Side-chain choices in a minibinder for the African swine fever virus histone-like protein

This site on the viral histone-like protein of African swine fever virus poses a problem of mixed chemistry: a binder must cover nonpolar side chains spread over helices, strands and a loop while accommodating the amides and charges among them. The candidate here is a 72-residue minibinder that meets the site with two helices and the loop between them. Every structure and binding outcome below comes from computation, and none from experiment.

Target sequence: MSTKKKPTITKQELYSLVAADTQLNKALIERIFTSQQKIIQNALKHNQEVIIPPGIKFTVVTVKAKPARQGHNPATGEPIQIKAKPEHKAVKIRALKPVHDMLN

Starting binder sequence: MSKQEKRILEIIEDYTNRSIAIWAKFYRDFQKSGSYDLDTVLKFLEKAFDEQTMNTLKFLKALSKEMKKDNQ

Structure prediction before any mutation:
Amino acid sequence: MSTKKKPTITKQELYSLVAADTQLNKALIERIFTSQQKIIQNALKHNQEVIIPPGIKFTVVTVKAKPARQGHNPATGEPIQIKAKPEHKAVKIRALKPVHDMLN
Amino acid sequence: MSKQEKRILEIIEDYTNRSIAIWAKFYRDFQKSGSYDLDTVLKFLEKAFDEQTMNTLKFLKALSKEMKKDNQ
């Protein structure tokens, strides 16, 4: 049994308190929030663009495979062998205005 | 504007500002990671969603408590 050294309210405790205050079903409240997270994660796995209000835009791009090649160590100038890279997914993020304004 | 309306607007403003701060932290932390792979994004998203869920639940509780004051 875990120690009880958590001074803050847990997510599960908040679900219960909100359900009691609103007279809504706890399982319904939990399902809404977990569904939102799962839908967004699945969209990133299958789509190039997701916007999460208030302020992040995600673009998923496919990076083409690159063959092995010779490069140079920028610190020493010595030749190095750059390994082949397979095709893979990369994610770009952009801050939308509310987030951008807070950071700048 | 009634006093209740002012308190509700303050609750909404606090929620909104905390939401912006949560996603600003996500943005800054992800940029500092130097990673662009999907699995890393999903890992940072899980943390940001936990924080945002807590913020939203606190907002719903505060709003519910305020609405009950009018239904004495």

Round 1 changes phenylalanine 49 to methionine in the binder's second helix, where the ring rests against target Gln37, Ile40 and Ile52. The modelled interface improves, and the edit is kept. Met49 trades Ile52 for Gln36, while binder Leu42 gains target Lys45 and some packing elsewhere is lost. A flexible side chain may fit this partly polar patch better than a rigid ring.

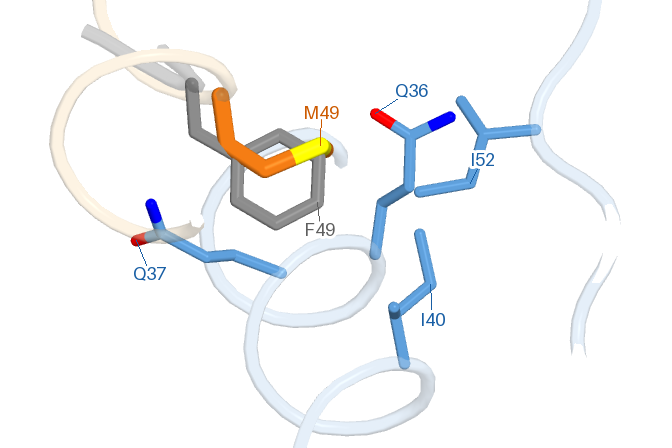
Phenylalanine 49 (gray) to methionine (orange), with target Gln36, Gln37, Ile40 and Ile52 in blue. Here and below, any dashes link polar atoms that lie close in one sampled model; the discussion ignores those that don't recur across predictions.

Round 2 changes lysine 61 to leucine, farther along that helix, where the lysine touches target Leu17. This is computed to be favorable and is carried forward. Leu61 reaches target Leu17, Val18 and Asp21, and binder Ser64 gains a hydrogen bond to Asp21. The nonpolar Leu17 and Val18 probably suit leucine better than a charged partner.

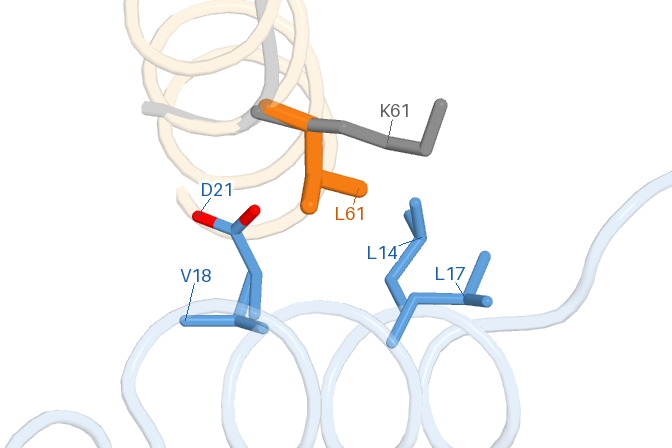
Lysine 61 to leucine, with target Leu14, Leu17, Val18 and Asp21.

In round 3, glutamate 46 to aspartate shortens a second-helix residue that only grazes target Gln37 and Gln41. The edit is computed to be probably unfavorable and is dropped. Asp46 hydrogen-bonds to both glutamines, so the contacts do not explain the result. Aspartate's weaker preference for helices is one possible cost.

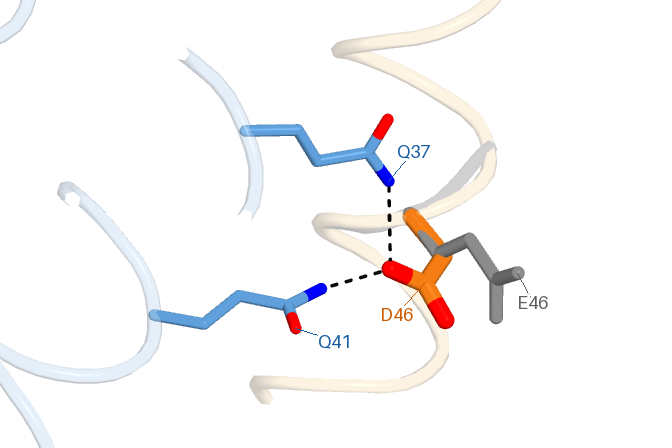
Glutamate 46 to aspartate, beside target Gln37 and Gln41.

Round 4 changes phenylalanine 30 to valine in the first helix, where the ring leans on target Ile93. The edit is expected to help, and it joins Met49 and Leu61 in the best design so far. Val30 still touches Ile93. Binder Tyr36 now does too, and binder Asp37 hydrogen-bonds to target His88, although binder Leu38 loses target Lys45. The smaller side chain may let the binder's loop settle against the target strand.

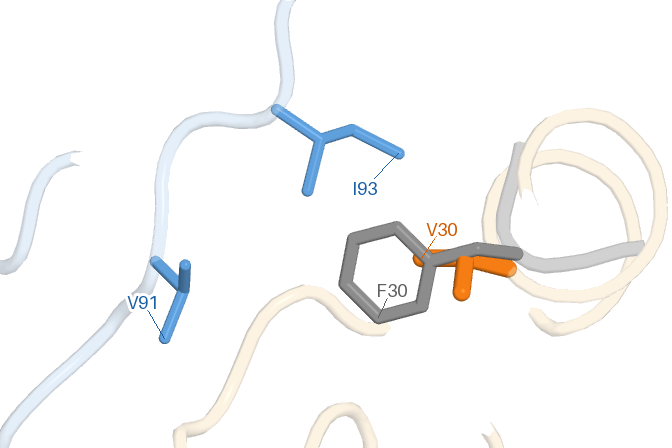
Phenylalanine 30 to valine, with target Val91 and Ile93.

Round 5 tries aspartate 37 to glutamate, at the loop residue that hydrogen-bonds to target His88. The modelled interface is about as good as before, so Asp37 stays. Glu37 lies against His88 without the hydrogen bond, which suggests that this bond contributes little.

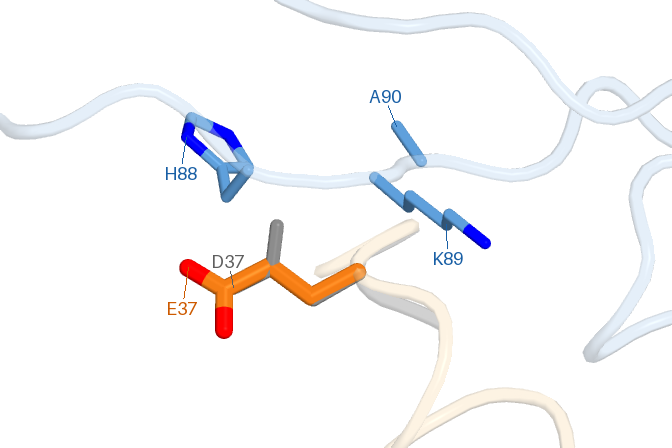
Aspartate 37 to glutamate, with target His88, Lys89 and Ala90.

Round 6 changes aspartate 37 to tyrosine, again replacing the hydrogen-bond partner of target His88. The computed effect is neutral, and the edit is not kept. Tyr37 rests on His88, and binder Tyr27 picks up target Arg94. Since both acids and an aromatic fare alike, this position seems permissive.

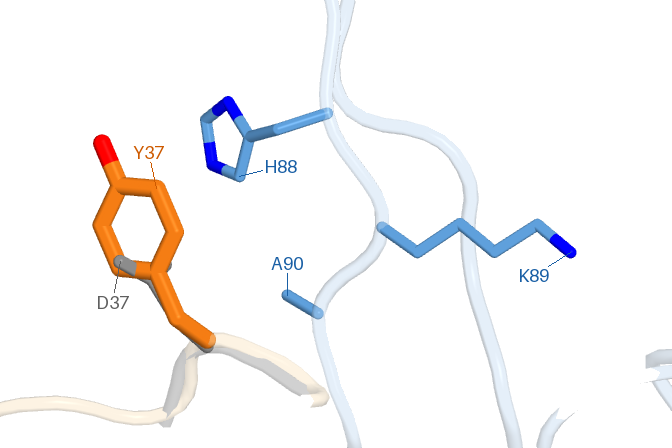
Aspartate 37 to tyrosine, near target His88, Lys89 and Ala90.

In round 7, tryptophan 23 to phenylalanine alters a first-helix residue that covers target Ile52, Pro54 and Ile56. The modelled interface holds steady, and Trp23 remains. Phe23 keeps the same partners, while binder Leu45 and Met49 gain target Ile52 and Met49 loses target Ile40. The smaller ring apparently supplies enough nonpolar surface.

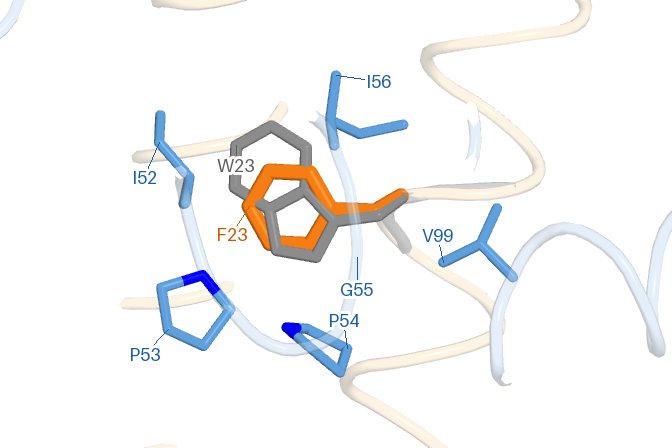
Tryptophan 23 to phenylalanine, with target residues including Ile52, Pro54 and Ile56.

Round 8 changes leucine 42 to arginine in the second helix, where the leucine sits among target Gln41, Leu44 and Lys45. This is computed to be strongly unfavorable and is rejected. The complex can no longer be modelled reliably, so there are no new contacts to interpret. A long, positive side chain would plausibly disrupt the packing at Leu44 and repel Lys45.

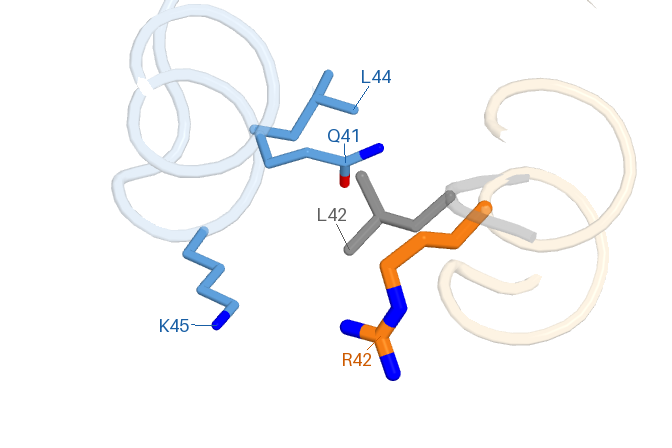
Leucine 42 to arginine, with target Gln41, Leu44 and Lys45.

Round 9 tries tyrosine 27 to phenylalanine, at a first-helix position touching target Ile56, Ile93, Ala95 and Leu103. It is expected neither to help nor to hurt, and Tyr27 stays. Phe27 keeps those partners and adds target Arg94, while contacts elsewhere with target His88 and Asp21 lapse. The ring, rather than the hydroxyl, seems to do the work.

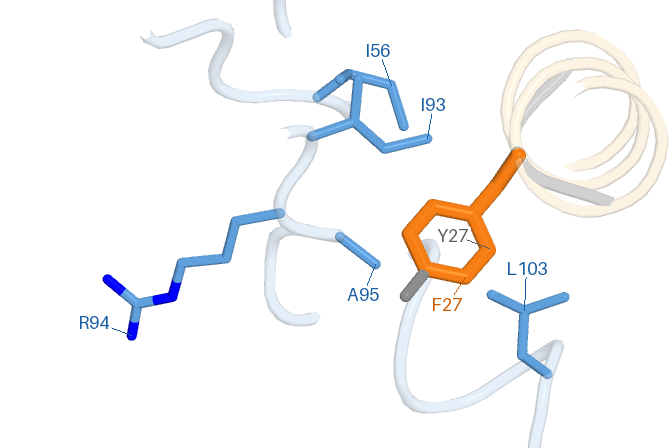
Tyrosine 27 to phenylalanine, among target Ile56, Ile93, Arg94, Ala95 and Leu103.

Round 10 changes threonine 56 to aspartate, where the second helix meets target Phe33. The computed outcome is essentially unchanged, and the edit is set aside. Asp56 still touches Phe33. Binder Thr53 gains a hydrogen bond to target Gln37, while binder Asp37 and Glu46 lose theirs. Position 56 may be exposed enough for a charge to stay hydrated.

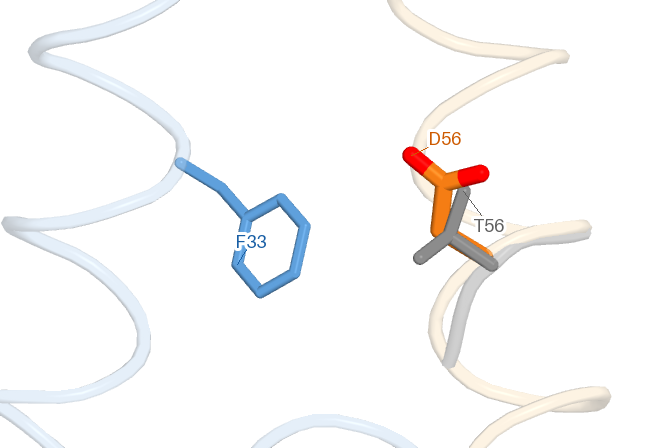
Threonine 56 to aspartate, beside target Phe33.

Round 11 tries glutamate 46 to leucine. In the best design so far, this residue has a hydrogen bond to target Gln37 that involves backbone atoms. The edit is computed to be neutral and is not adopted. Leu46 only brushes target Gln37 and Gln41, with mixed gains and losses elsewhere. It probably buries too little surface to benefit from being nonpolar.

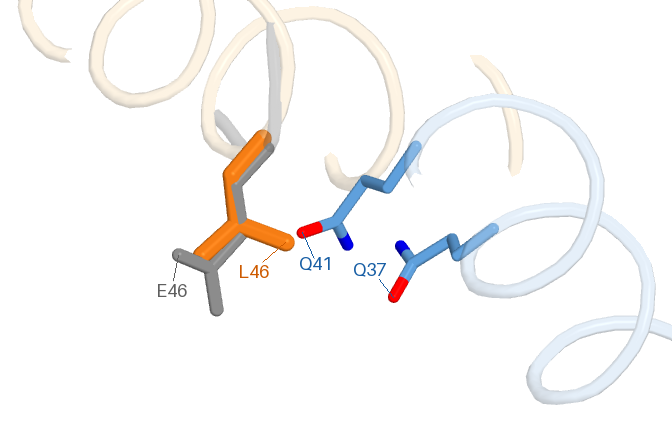
Glutamate 46 to leucine, with target Gln37 and Gln41.

In round 12, aspartate 50 to asparagine removes the charge from a second-helix residue that forms a salt bridge with target Lys11. The modelled interface fares about the same, so Asp50 remains. Asn50 hydrogen-bonds to Lys11, and a few contacts elsewhere drop away. A neutral polar partner appears sufficient for this lysine.

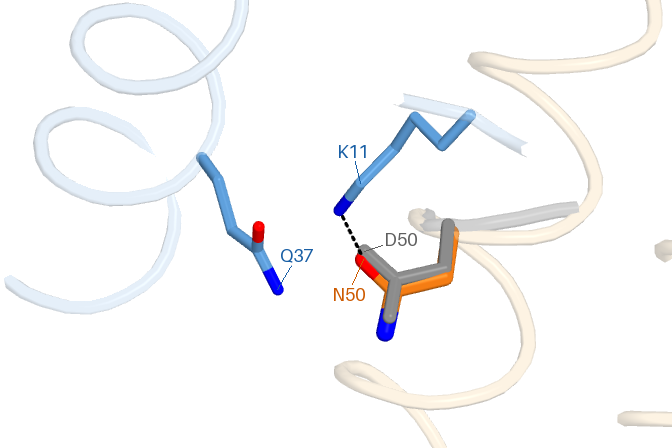
Aspartate 50 to asparagine, with target Lys11 and Gln37.

Round 13 changes lysine 58 to tyrosine, at a second-helix position resting on target Leu14. No clear difference is computed, and Lys58 stays. Tyr58 keeps Leu14 and reaches target Ile9, but binder Leu61 loses target Val18. The gain and the loss may cancel.

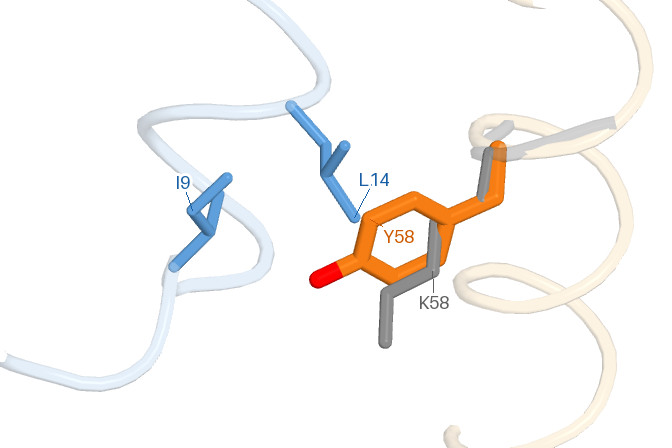
Lysine 58 to tyrosine, near target Ile9 and Leu14.

Round 14 changes leucine 38 to lysine at the start of the second helix. The leucine lies against target Lys89 and Val91, and its backbone hydrogen-bonds to that of Lys89. The modelled interface deteriorates sharply, and the edit is discarded. Lys38 still touches Val91 but now hydrogen-bonds to target Asn47 and the backbone of target Lys45. The backbone bond to Lys89 disappears, as does the one between binder Tyr36 and target Val91, along with the loop's contacts to target His88 and Ile93. The lysine's new partners likely draw this segment out of its pairing with the target strand.

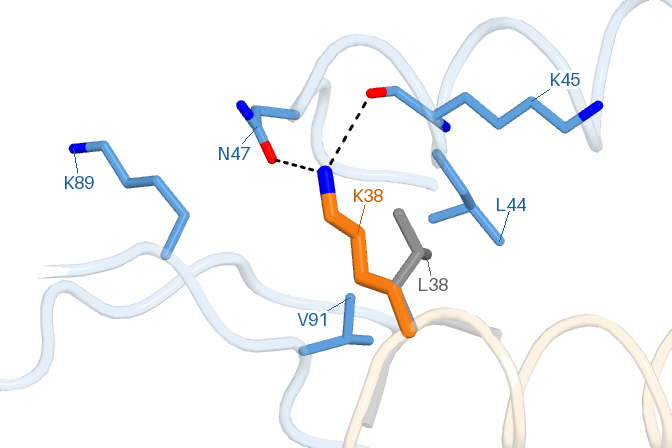
Leucine 38 to lysine, with target Leu44, Lys45, Asn47, Lys89 and Val91.

Round 15 tries tryptophan 23 to asparagine, replacing the ring that covers target Ile52, Pro54 and Ile56. This is expected to hurt a great deal, so Trp23 is retained. Asn23 touches Pro54 and Ile56 and hydrogen-bonds to the Pro54 backbone, but it no longer reaches Ile52, and other contacts shift. Given that phenylalanine is tolerated here, the likely requirement is a broad nonpolar face, which a hydrogen bond does not replace.

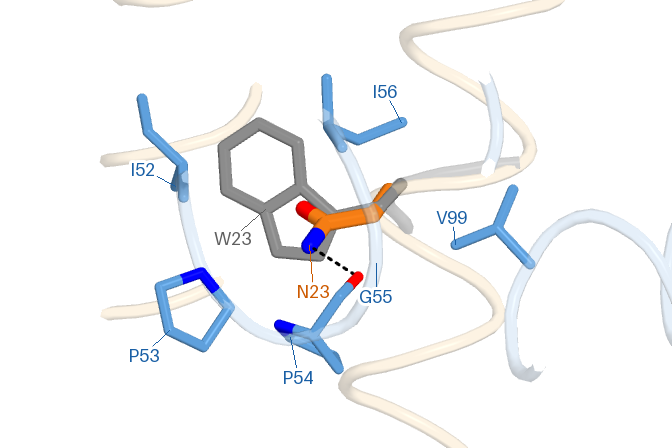
Tryptophan 23 to asparagine, with target residues including Ile52, Pro54 and Ile56.

Round 16 changes isoleucine 20 to methionine in the first helix, where the isoleucine nestles among target Pro54, Pro98, Val99 and Met102. The edit is computed to be slightly unfavorable and is left out. Met20 misses Val99, and binder Ala24 loses target Met102 and Leu103, despite some gains elsewhere. The longer, unbranched chain may fill this hollow less snugly.

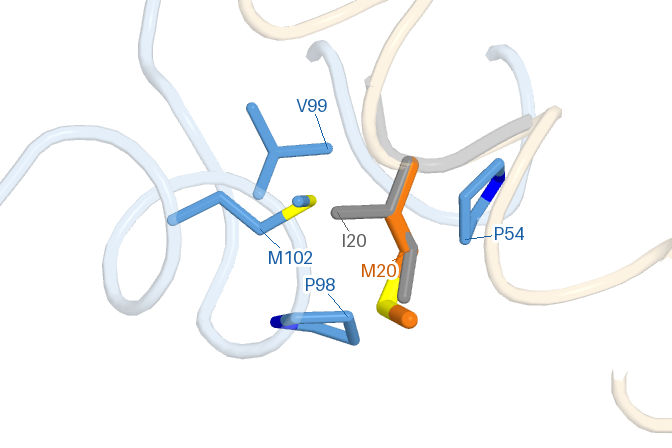
Isoleucine 20 to methionine, with target Pro54, Pro98, Val99 and Met102.

Round 17 tries isoleucine 20 to leucine, against the same target Pro54, Pro98, Val99 and Met102. The modelled interface deteriorates a little, and Ile20 stays. Leu20 keeps all those partners, but binder Ala21 loses target Met102 and binder Leu61 loses target Val18. As both nonpolar replacements fall slightly short, isoleucine's branching close to the backbone may be what fits.

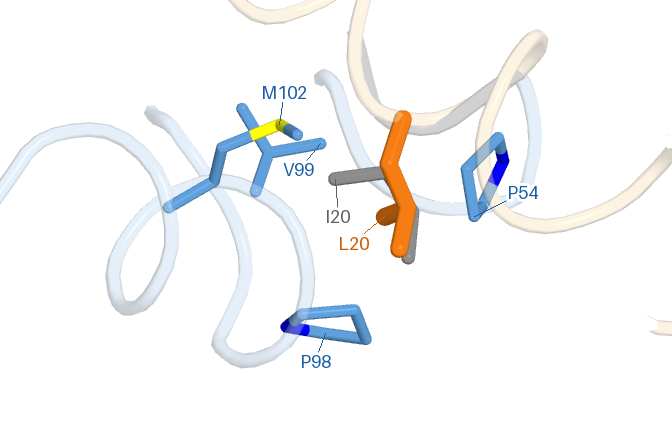
Isoleucine 20 to leucine, among target Pro54, Pro98, Val99 and Met102.

Round 18 changes leucine 57 to lysine in the second helix, where the leucine is surrounded by target Leu14, Tyr15, Val18 and Phe33. The computed effect is highly unfavorable, and the edit is rejected. No trustworthy bound arrangement emerges. The likely reason is the cost of burying a charge in a nonpolar cluster.

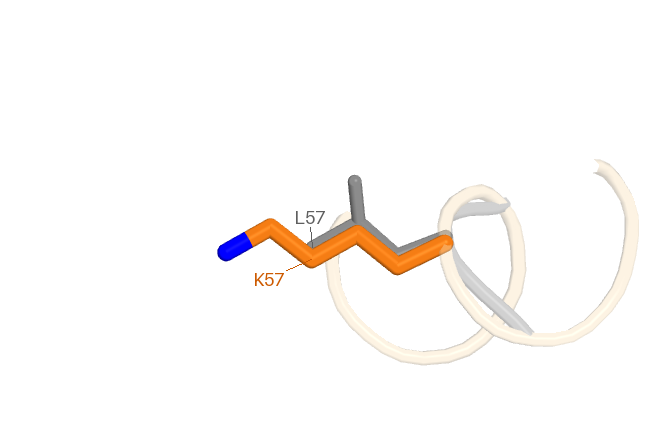
Leucine 57 to lysine, with the old binder superimposed on the new pose.

The best design overall is the one from round 4, which combines phenylalanine 49 to methionine, lysine 61 to leucine and phenylalanine 30 to valine. It is computed to be far more favorable than the starting binder, and its interface is predicted with confidence.

Final binder sequence: MSKQEKRILEIIEDYTNRSIAIWAKFYRDVQKSGSYDLDTVLKFLEKAMDEQTMNTLKFLLALSKEMKKDNQ

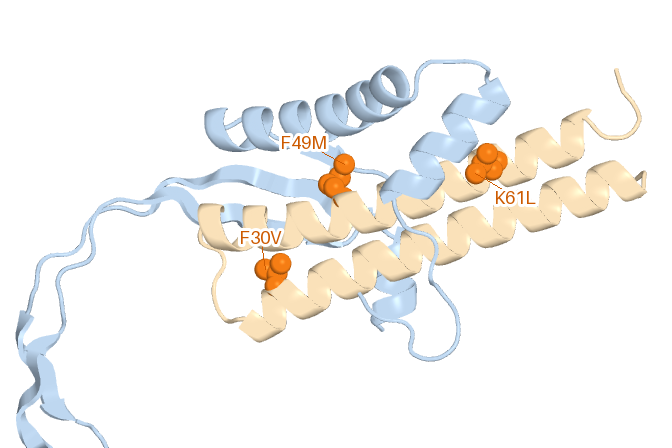
The final complex, with the target in pale blue, the binder in pale orange and the side chains that differ from the start as orange spheres.

Against this target, the predictions favor a binder anchored by nonpolar side chains on both helices. On the first, that means an aromatic ring at position 23, isoleucine at 20 by a small margin, tyrosine or phenylalanine at 27, and valine in preference to phenylalanine at 30. On the second, it means leucine at 38, 42 and 57, methionine over phenylalanine at 49, and leucine over lysine at 61. The favored models also keep the backbones of binder Tyr36 and Leu38 paired with target Val91 and Lys89.

Binder positions 37, 50, 56 and 58 accept the replacements tried without a predicted gain, and position 46 accepts leucine but probably not aspartate. What the predictions most disfavor is a positive charge at 38, 42 or 57, or a small polar residue at 23. At these anchors they favor keeping the nonpolar packing, even where a replacement offers new hydrogen bonds.